# Reshaping a minibinder's interface with an MD-2-related lipid-recognition protein

The starting design was an 83-residue helical minibinder, set with its third and fourth helices against a mostly nonpolar patch on an MD-2-related lipid-recognition domain-containing protein from Pterygota. All structures and binding effects described here were predicted by computation, and none was measured.

Target sequence: MKESDSITISGCNSPPCKLKKKTKINVEFKFVPDSDVSKLENSVFAYVLGLPVPFVGVDSTSACNSIHDEETGKSGCPLKAGTKYTYKNSFDVLEVYPKIRTTVQWALREPNGKDHVCFKVDSRIV

Starting design: SVLAFAERIADNPSNFERDARILTRALLALGEEEAFRIFRELARRIERMPISEEERRRKKRIGARLLLHYLRAAARSASSSNQ

Structure prediction before any mutation:
Amino acid sequence: MKESDSITISGCNSPPCKLKKKTKINVEFKFVPDSDVSKLENSVFAYVLGLPVPFVGVDSTSACNSIHDEETGKSGCPLKAGTKYTYKNSFDVLEVYPKIRTTVQWALREPNGKDHVCFKVDSRIV
Amino acid sequence: SVLAFAERIADNPSNFERDARILTRALLALGEEEAFRIFRELARRIERMPISEEERRRKKRIGARLLLHYLRAAARSASSSNQ
């Protein structure tokens, strides 16, 4: 696992990650933006029947409060290019989600559509 | 058809709340197997449309909102049946 790309998902040592309904899943990773960032938004969804169903409560919310400067510990935007940050967040696995194997996509996206982080996790909703 | 209606909502969601309720009622009447088939075909049709990636993403998001609306209603219906 690459040191700068390490992703921690609670209860998951290897894919497919089991996402148990009615539980909260914690996600943590580190990243270094390649440009200054004033605003950053969470984009978190799973493909269900080919449609990108959002994780309600996290998708399309500001990511800024979930981000901390790794050296100073200060949270929030703006983010400085070349500085290392830690992202920590959680999401609920709603009971209404079907029991399926799917890909969950996480992105941290600027209003202009630029992704600073984009990764996919092979998962199983249980 | 129900699929044609779903597709029209994805094209023009100006009355989304009303249309989603009507669509969901029809999908519940058809049953889960048919409802899932309709959503899979909706996704396939959107993927094949000759549109920009930005517009495709928007239509897929509307389709996903419709799917979620159906799933929530189906869960409530199942709970009532098992009382």
């Amino acid at each position: 696992m690459k040191e700068s790309d390490s992703i921690t998902i609670s209860g998951c040592n290897s894919p497919p990650c089991k996402l148990k309904k009615k539980t909260k899943i914690n996600v943590e990773f580190k990243f270094v933006p390649d440009s200054d960032v004033s605003k950053l938004e969470n984009s978190v969804f799973a493909y269900v029947l080919g449609l990108p169903v959002p994780f309600v409560g996290v998708d399309s919310t500001s990511a800024c409060n979930s981000i901390h400067d790794e050296e100073t510990g200060k949270s929030g935007c703006p983010l400085k290019a070349g500085t290392k940050y830690t992202y920590k967040n959680s999401f609920d696995v709603l009971e209404v989600y079907p029991k399926i194997r799917t890909t969950v996509q996480w992105a941290l996206r600027e209003p202009n559509g630029k992704d600073h982080v984009c990764f996919k996790v092979d998962s199983r909703i249980v | 058809s129900v699929l044609a209606f779903a597709e029209r909502i994805a094209d023009n969601p100006s009355n989304f709340e009303r249309d989603a309720r009507i669509l969901t009622r029809a999908l519940l009447a058809l049953g889960e197997e048919e409802a899932f088939r309709i959503f899979r075909e909706l996704a396939r049709r959107i993927e094949r449309m000759p549109i920009s990636e930005e517009e495709r993403r928007r239509k897929k998001r509307i389709g996903a909102r419709l799917l979620l609306h159906y799933l929530r209603a189906a869960a409530r219906s199942a709970s009532s049946s098992n009382q």

On binder helix 3, F36 and R40 rested against target L49, F39 against L51, and A43 against G50 and L51. On helix 4, K60 met target P52, A64 faced L51, P52 and V53, and L67 lay across V48, L49, L51 and V53. Farther along, binder R72 and A75 both touched target V96.

Each candidate was made from the working design, the best one up to that point, and compared with it. Changes were carried forward only when they improved the prediction.

## 1. R40W and G63M

Binder R40 had rested on target L49, and G63 had only grazed L51. Predicted binding strength with R40W and G63M was far lower than for the working design. The candidate had no reliable placement on the target. Either the broad tryptophan ring or a side chain where glycine had none could have crowded the interface.

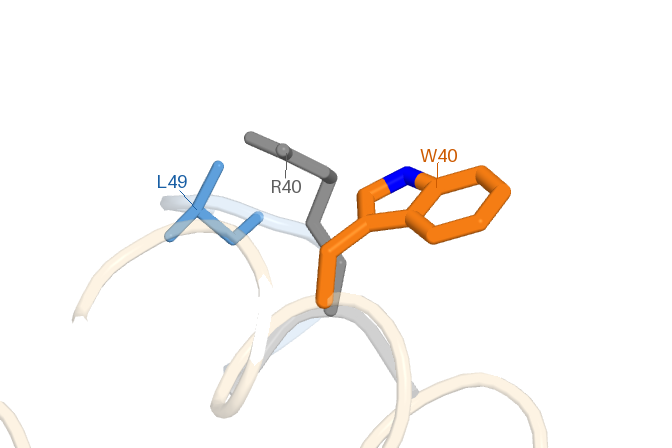
R40W beside target L49, with the old side chain in gray, the new one in orange and target residues in blue. In every panel, a dashed line is a polar contact in that particular model; the text follows the consensus of the predictions, so the two can differ.

## 2. K60N and G63R

K60N shortened a side chain that lay against target P52, while G63R replaced the glycine near L51. Computed affinity decreased sharply, and the binding mode was again uncertain. Arginine may have forced bulk and charge against a nonpolar surface, though the loss of lysine's long carbon chain could also have mattered.

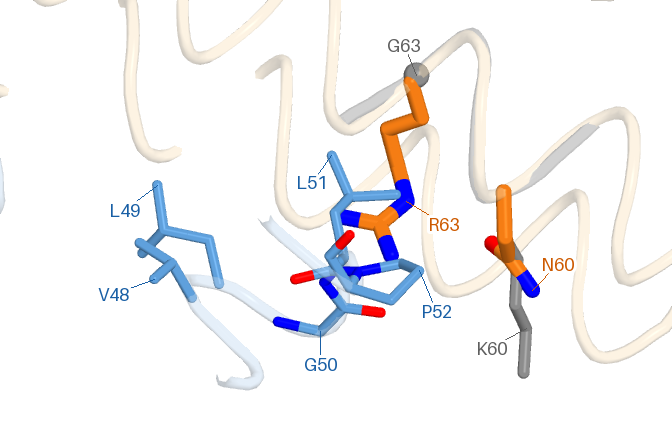
G63R and K60N, laid onto the working design's pose, with target V48 through P52.

## 3. K60Y and R72L

These changes removed two positive charges from the binder: K60, against target P52, and R72, against V96. With both in place, engagement with the target was predicted to be impaired. Y60 touched L51 as well as P52, and L72 still met V96. Those contacts did not explain the decline, and neither change could be singled out.

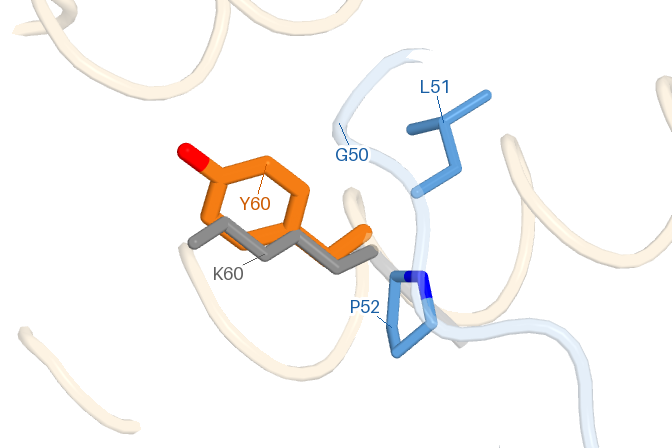
K60Y with target G50, L51 and P52.

## 4. L67Q

Binder L67 had spanned target V48, L49, L51 and V53. Modelled in the complex, the L67Q variant appeared to be a weaker binder. Glutamine formed a hydrogen bond to the backbone of V48 and stayed against V48 and L51, but lost L49 and V53. The new bond probably could not repay the lost packing and the cost of stripping water from an amide.

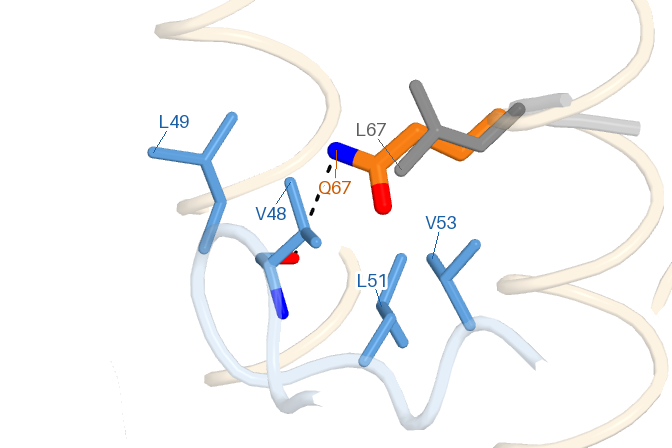
L67Q among target V48, L49, L51 and V53.

## 5. L71I

Binder L71 had made only glancing contact with target V96 and P98. The L71I variant was predicted to bind more weakly than the working design. Isoleucine settled against V96 and Y97, so a shortage of contact was not an obvious cause. It branches next to the backbone and generally suits a helix less well than leucine, which may have contributed.

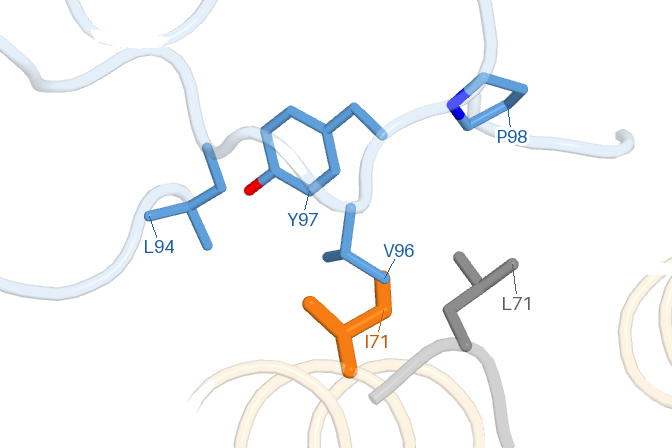
L71I with target L94, V96, Y97 and P98.

## 6. R40N and L67A

R40N shortened the side chain on target L49, and L67A trimmed the one covering V48, L49, L51 and V53. As a result, predicted affinity fell steeply. No dependable complex emerged. Alanine would be expected to leave much of leucine's space empty, consistent with the L67Q result, but R40N may have shared the blame.

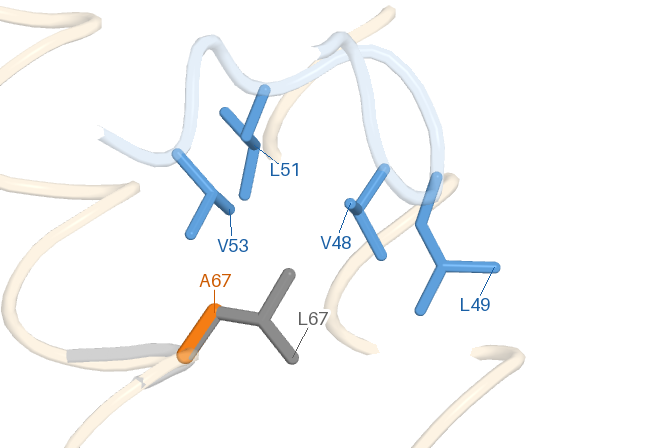
L67A, laid onto the working design's pose, with target V48, L49, L51 and V53.

## 7. R40I and A64Y

Isoleucine replaced binder R40 at target L49, and tyrosine replaced A64, whose methyl group faced L51, P52 and V53. Modelled binding strength was much lower than for the working design. The candidate's position on the target was unresolved. An alanine touching so many neighbors suggested a close approach, with little room for a ring.

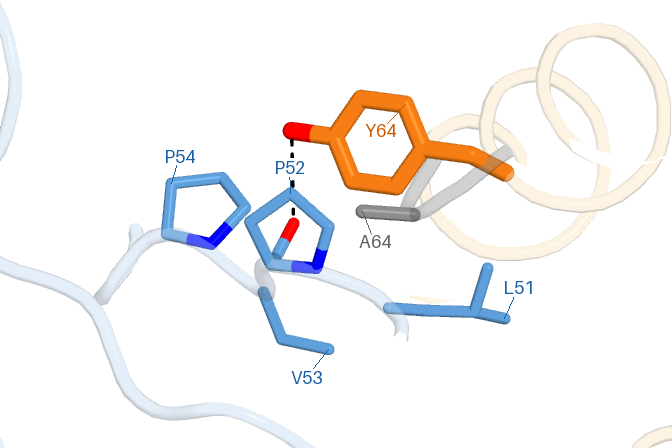
A64Y with target L51, P52, V53 and P54.

## 8. R40F and A64Y

This candidate paired A64Y, again facing target L51 through V53, with phenylalanine in place of R40 at L49. Predicted affinity dropped by a wide margin, and there was no trustworthy pose. The shared tyrosine was the simplest suspect, although both candidates carrying it had also lost R40.

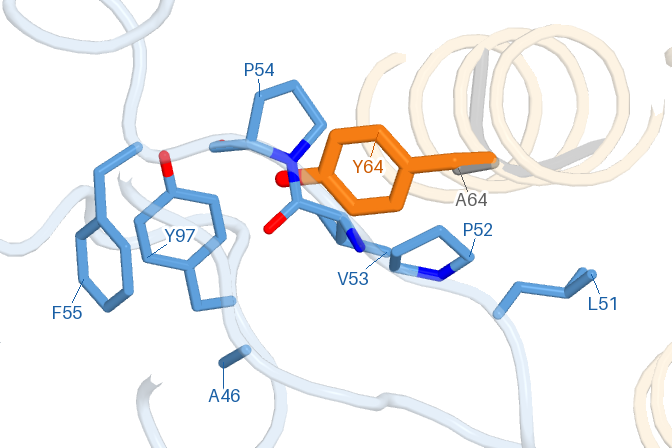
A64Y, laid onto the working design's pose, with target A46, L51 through F55, and Y97.

## 9. A64G

A64G removed the binder methyl group that pressed on target L51, P52 and V53. Engagement with the target was predicted to be enhanced, and this candidate became the working design. G64 only brushed L51, P52, V53 and P54. Glycine usually costs a helix some stability, but here the extra clearance may have let helix 4 seat better against the target strand.

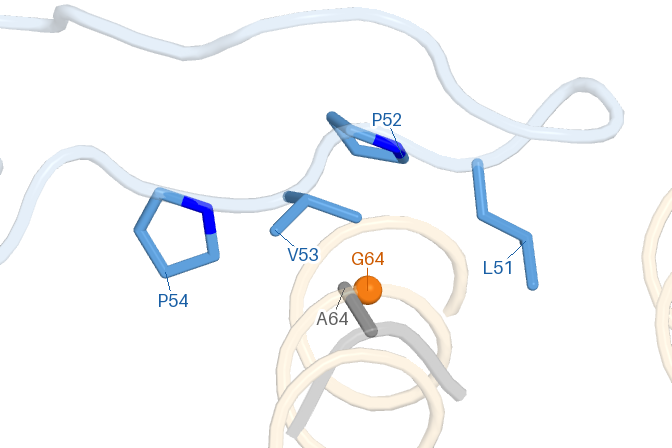
A64G facing target L51, P52, V53 and P54.

## 10. R65D

R65D reversed the charge of a binder residue that had no consistent contact with the target. In the modelled complex, the variant seemed about as good a binder as the working design, which kept R65. Aspartate just reached target P54. The position probably lay too far toward the rim for its charge to matter much.

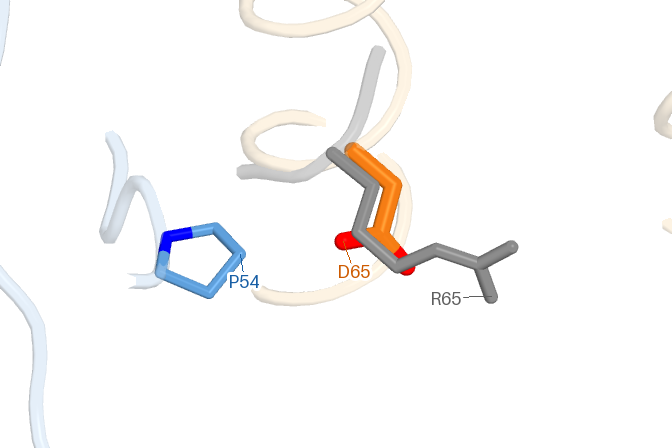
R65D near target P54.

## 11. R72Y

In the working design, binder R72 lightly touched target V56 and V96. The R72Y variant was about equal to it in predicted binding, and arginine stayed. Tyrosine lay more fully against both valines, suggesting that this edge had room for a ring but offered little reward for extra packing.

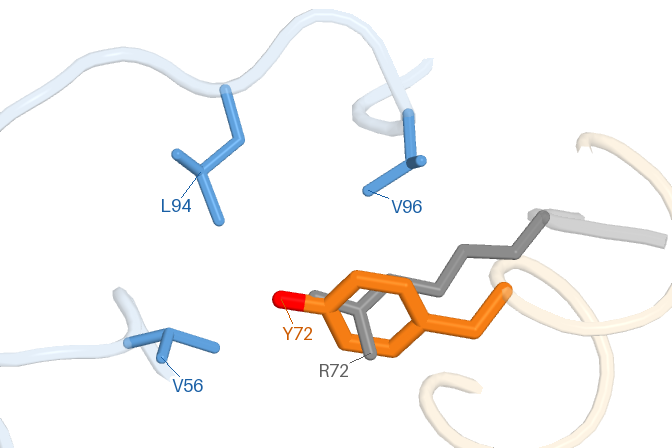
R72Y with target V56, L94 and V96.

## 12. A43N and K60L

Binder A43 had sat against target G50 and L51, and K60 against P52. With A43N and K60L, computed affinity increased, and both entered the working design. The new residues kept the same partners. Leucine may have offered the proline ring a better nonpolar surface, and asparagine may have fitted the loop at G50 more closely, but neither was tested alone.

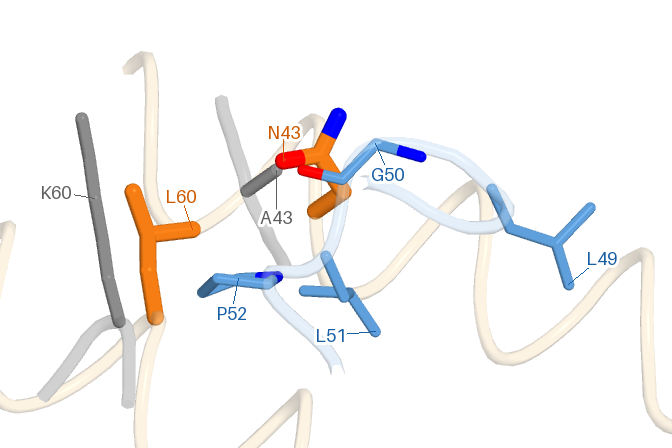
A43N and K60L with target L49, G50, L51 and P52.

## 13. F39I and N43D

F39I removed a binder ring from target L51, while N43D added a negative charge beside G50 and L51. Binding strength was predicted to be lower than for the working design. I39 met L49 instead of L51, D43 kept its neighbors, and binder R61 gained a hydrogen bond to target S43. Reduced cover on L51 or a poorly solvated carboxylate could have outweighed that bond.

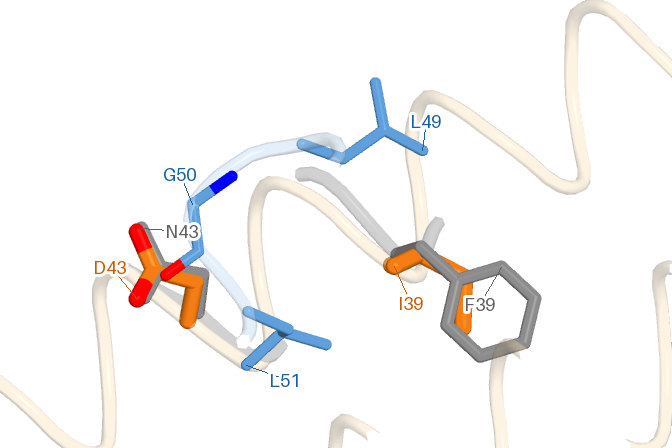
N43D and F39I with target L49, G50 and L51.

## 14. G63L and L67V

G63L added bulk where glycine skimmed target L51, and L67V shortened the side chain across V48, L49, L51 and V53. Modelled affinity decreased greatly. L63 still hardly touched L51, and V67 kept only L51 and V53.

Elsewhere, binder R40, N43 and L60 lost target L49, G50 and P52, respectively. Binder F36 picked up L51, R61 formed a salt bridge with target E41, and R57 came near the like-charged target R109. Such widespread rearrangement suggested that the binder had shifted out of its seat, through either change or both.

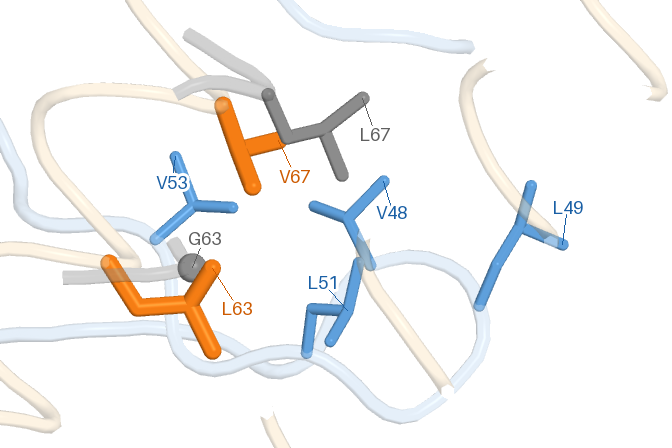
L67V and G63L with target V48, L49, L51 and V53.

## 15. G64Y

Binder G64 lay in faint contact with target L51 through P54. With G64Y, engagement was expected to be severely impaired. The model gave no reliable complex. Tyrosine was the only change this time, which strengthened the inference from the glycine and alanine versions that position 64 needed clearance.

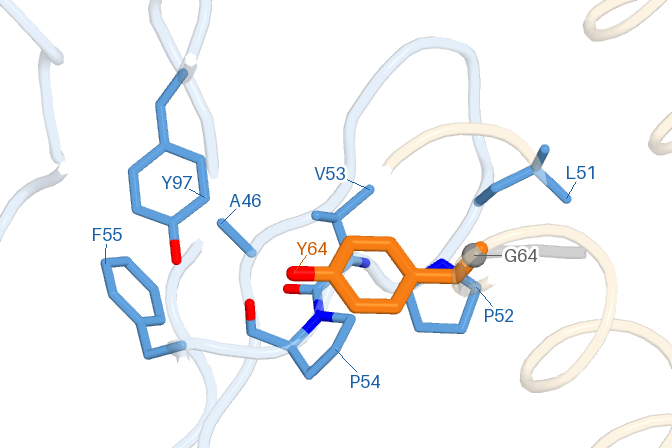
G64Y, laid onto the working design's pose, with target A46, L51 through F55, and Y97.

## 16. F36S and A75H

Binder F36 had rested on target L49, and A75 on V96. The variant with F36S and A75H appeared to be a stronger binder in the model, and it became the working design. S36 still touched L49, F39 now reached L49 too, and H75 met both E95 and V96. The smaller residue may have let helix 3 settle, or histidine may have usefully extended the interface; their contributions were not separated.

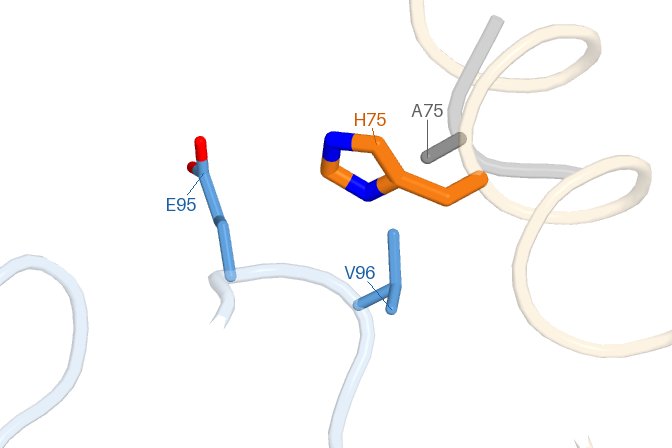
A75H with target E95 and V96.

## 17. R61I and L68I

Binder R61 had hydrogen-bonded to target S43 and S60, formed a salt bridge with D59 and leaned on P52. Binder L68 had covered target V53, P54 and Y97. The variant with R61I and L68I was predicted to be a far weaker binder.

I61 retained only a slight touch on P52. I68 kept leucine's partners and added V56, while binder F39 lost L49. Removing arginine's polar network was the likelier cause, although a cost from L68I could not be excluded.

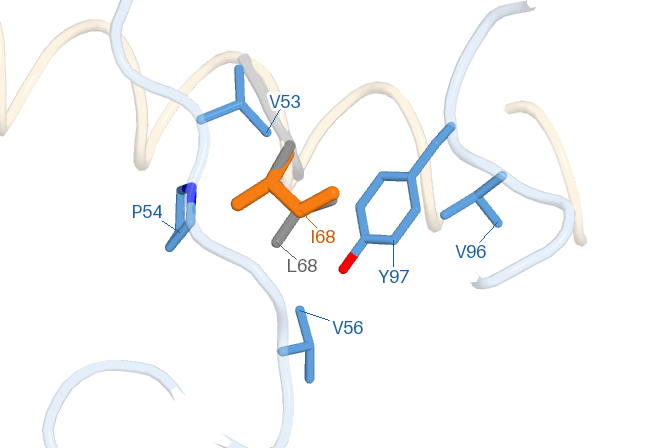
L68I with target V53, P54, V56, V96 and Y97.

## 18. G64A and H75A

These changes restored two starting alanines, replacing G64 near target L51 through P54 and H75 against E95 and V96. Predicted affinity fell markedly, and no well-defined pose remained. The starting design had accommodated both alanines, so their effect seemed to depend on the other changes made since. Renewed crowding at 64 and lost reach at 75 were both plausible.

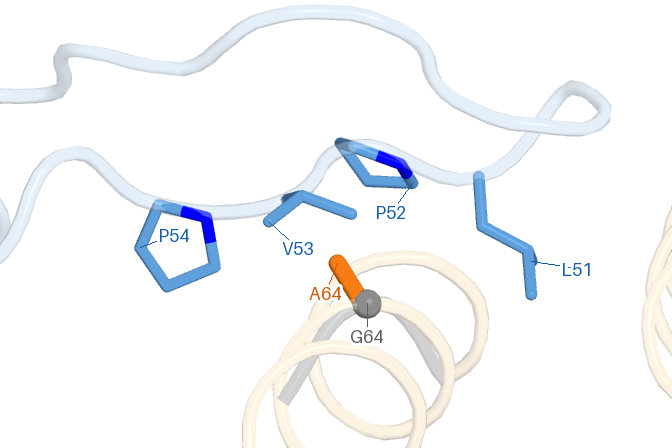
G64A, laid onto the working design's pose, with target L51, P52, V53 and P54.

## 19. S36A and F39Y

Binder S36 had touched target L49, and F39 had covered L49 and L51. With S36A and F39Y, computed binding strength was roughly level with the working design, and neither change was kept. A36 only grazed L49, while Y39 held L51 alone. A small residue at 36 and a ring on L51 may have been sufficient.

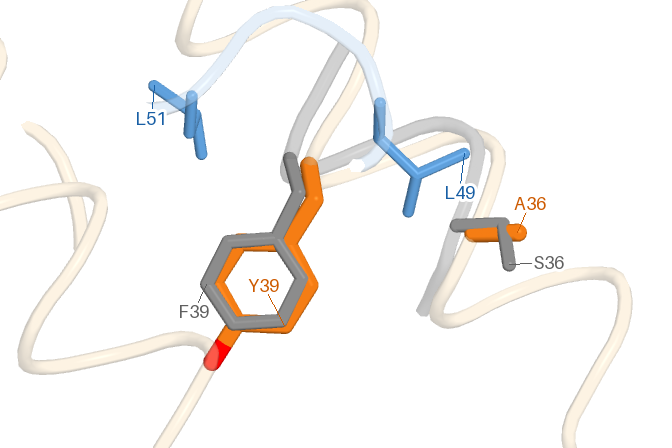
F39Y and S36A with target L49 and L51.

## The final design

The best design overall was candidate 16, carrying F36S, A43N, K60L, A64G and A75H. It had a confidently modelled interface and was predicted to bind far better than the starting design.

Final sequence: SVLAFAERIADNPSNFERDARILTRALLALGEEEASRIFRELNRRIERMPISEEERRRKLRIGGRLLLHYLRAAHRSASSSNQ

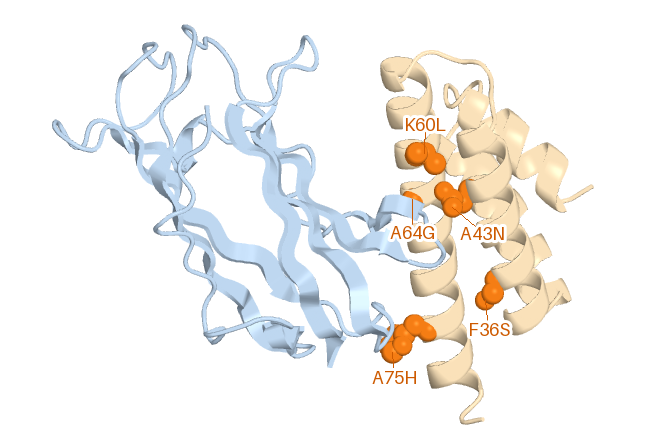
The whole final complex, with the target in pale blue, the binder in pale orange and the side chains that differ from the start as orange spheres.

## What the predictions favored for this target

The predictions favored close nonpolar packing along target V48 through P54, with binder L67 at the center, L68 on V53, P54 and Y97, and an aromatic residue at 39 on L51. Every candidate that shortened L67 or made it polar did worse. Beside this packing, they favored clearance: glycine was best at binder 64, and tyrosine there consistently lost the pose. G63 and R40 also seemed worth keeping, though each was only ever replaced alongside another change.

At the margins, the models favored R61, whose long, charged side chain reached target S43, D59 and S60. Binder N43 at the G50 loop and L60 on P52 helped as a pair, as did S36 at L49 and H75 at E95 and V96. R65D and R72Y made little difference, and binder R57 remained close to target R109, a possible repulsion that was never tested.

Overall, the predictions argued against bulk at binder 63 and 64, a polar residue at 67, and isoleucine for leucine at 71. They favored a helix that lay close to the target strand, with fitted leucines and a polar anchor beside them, over one that simply added contacts.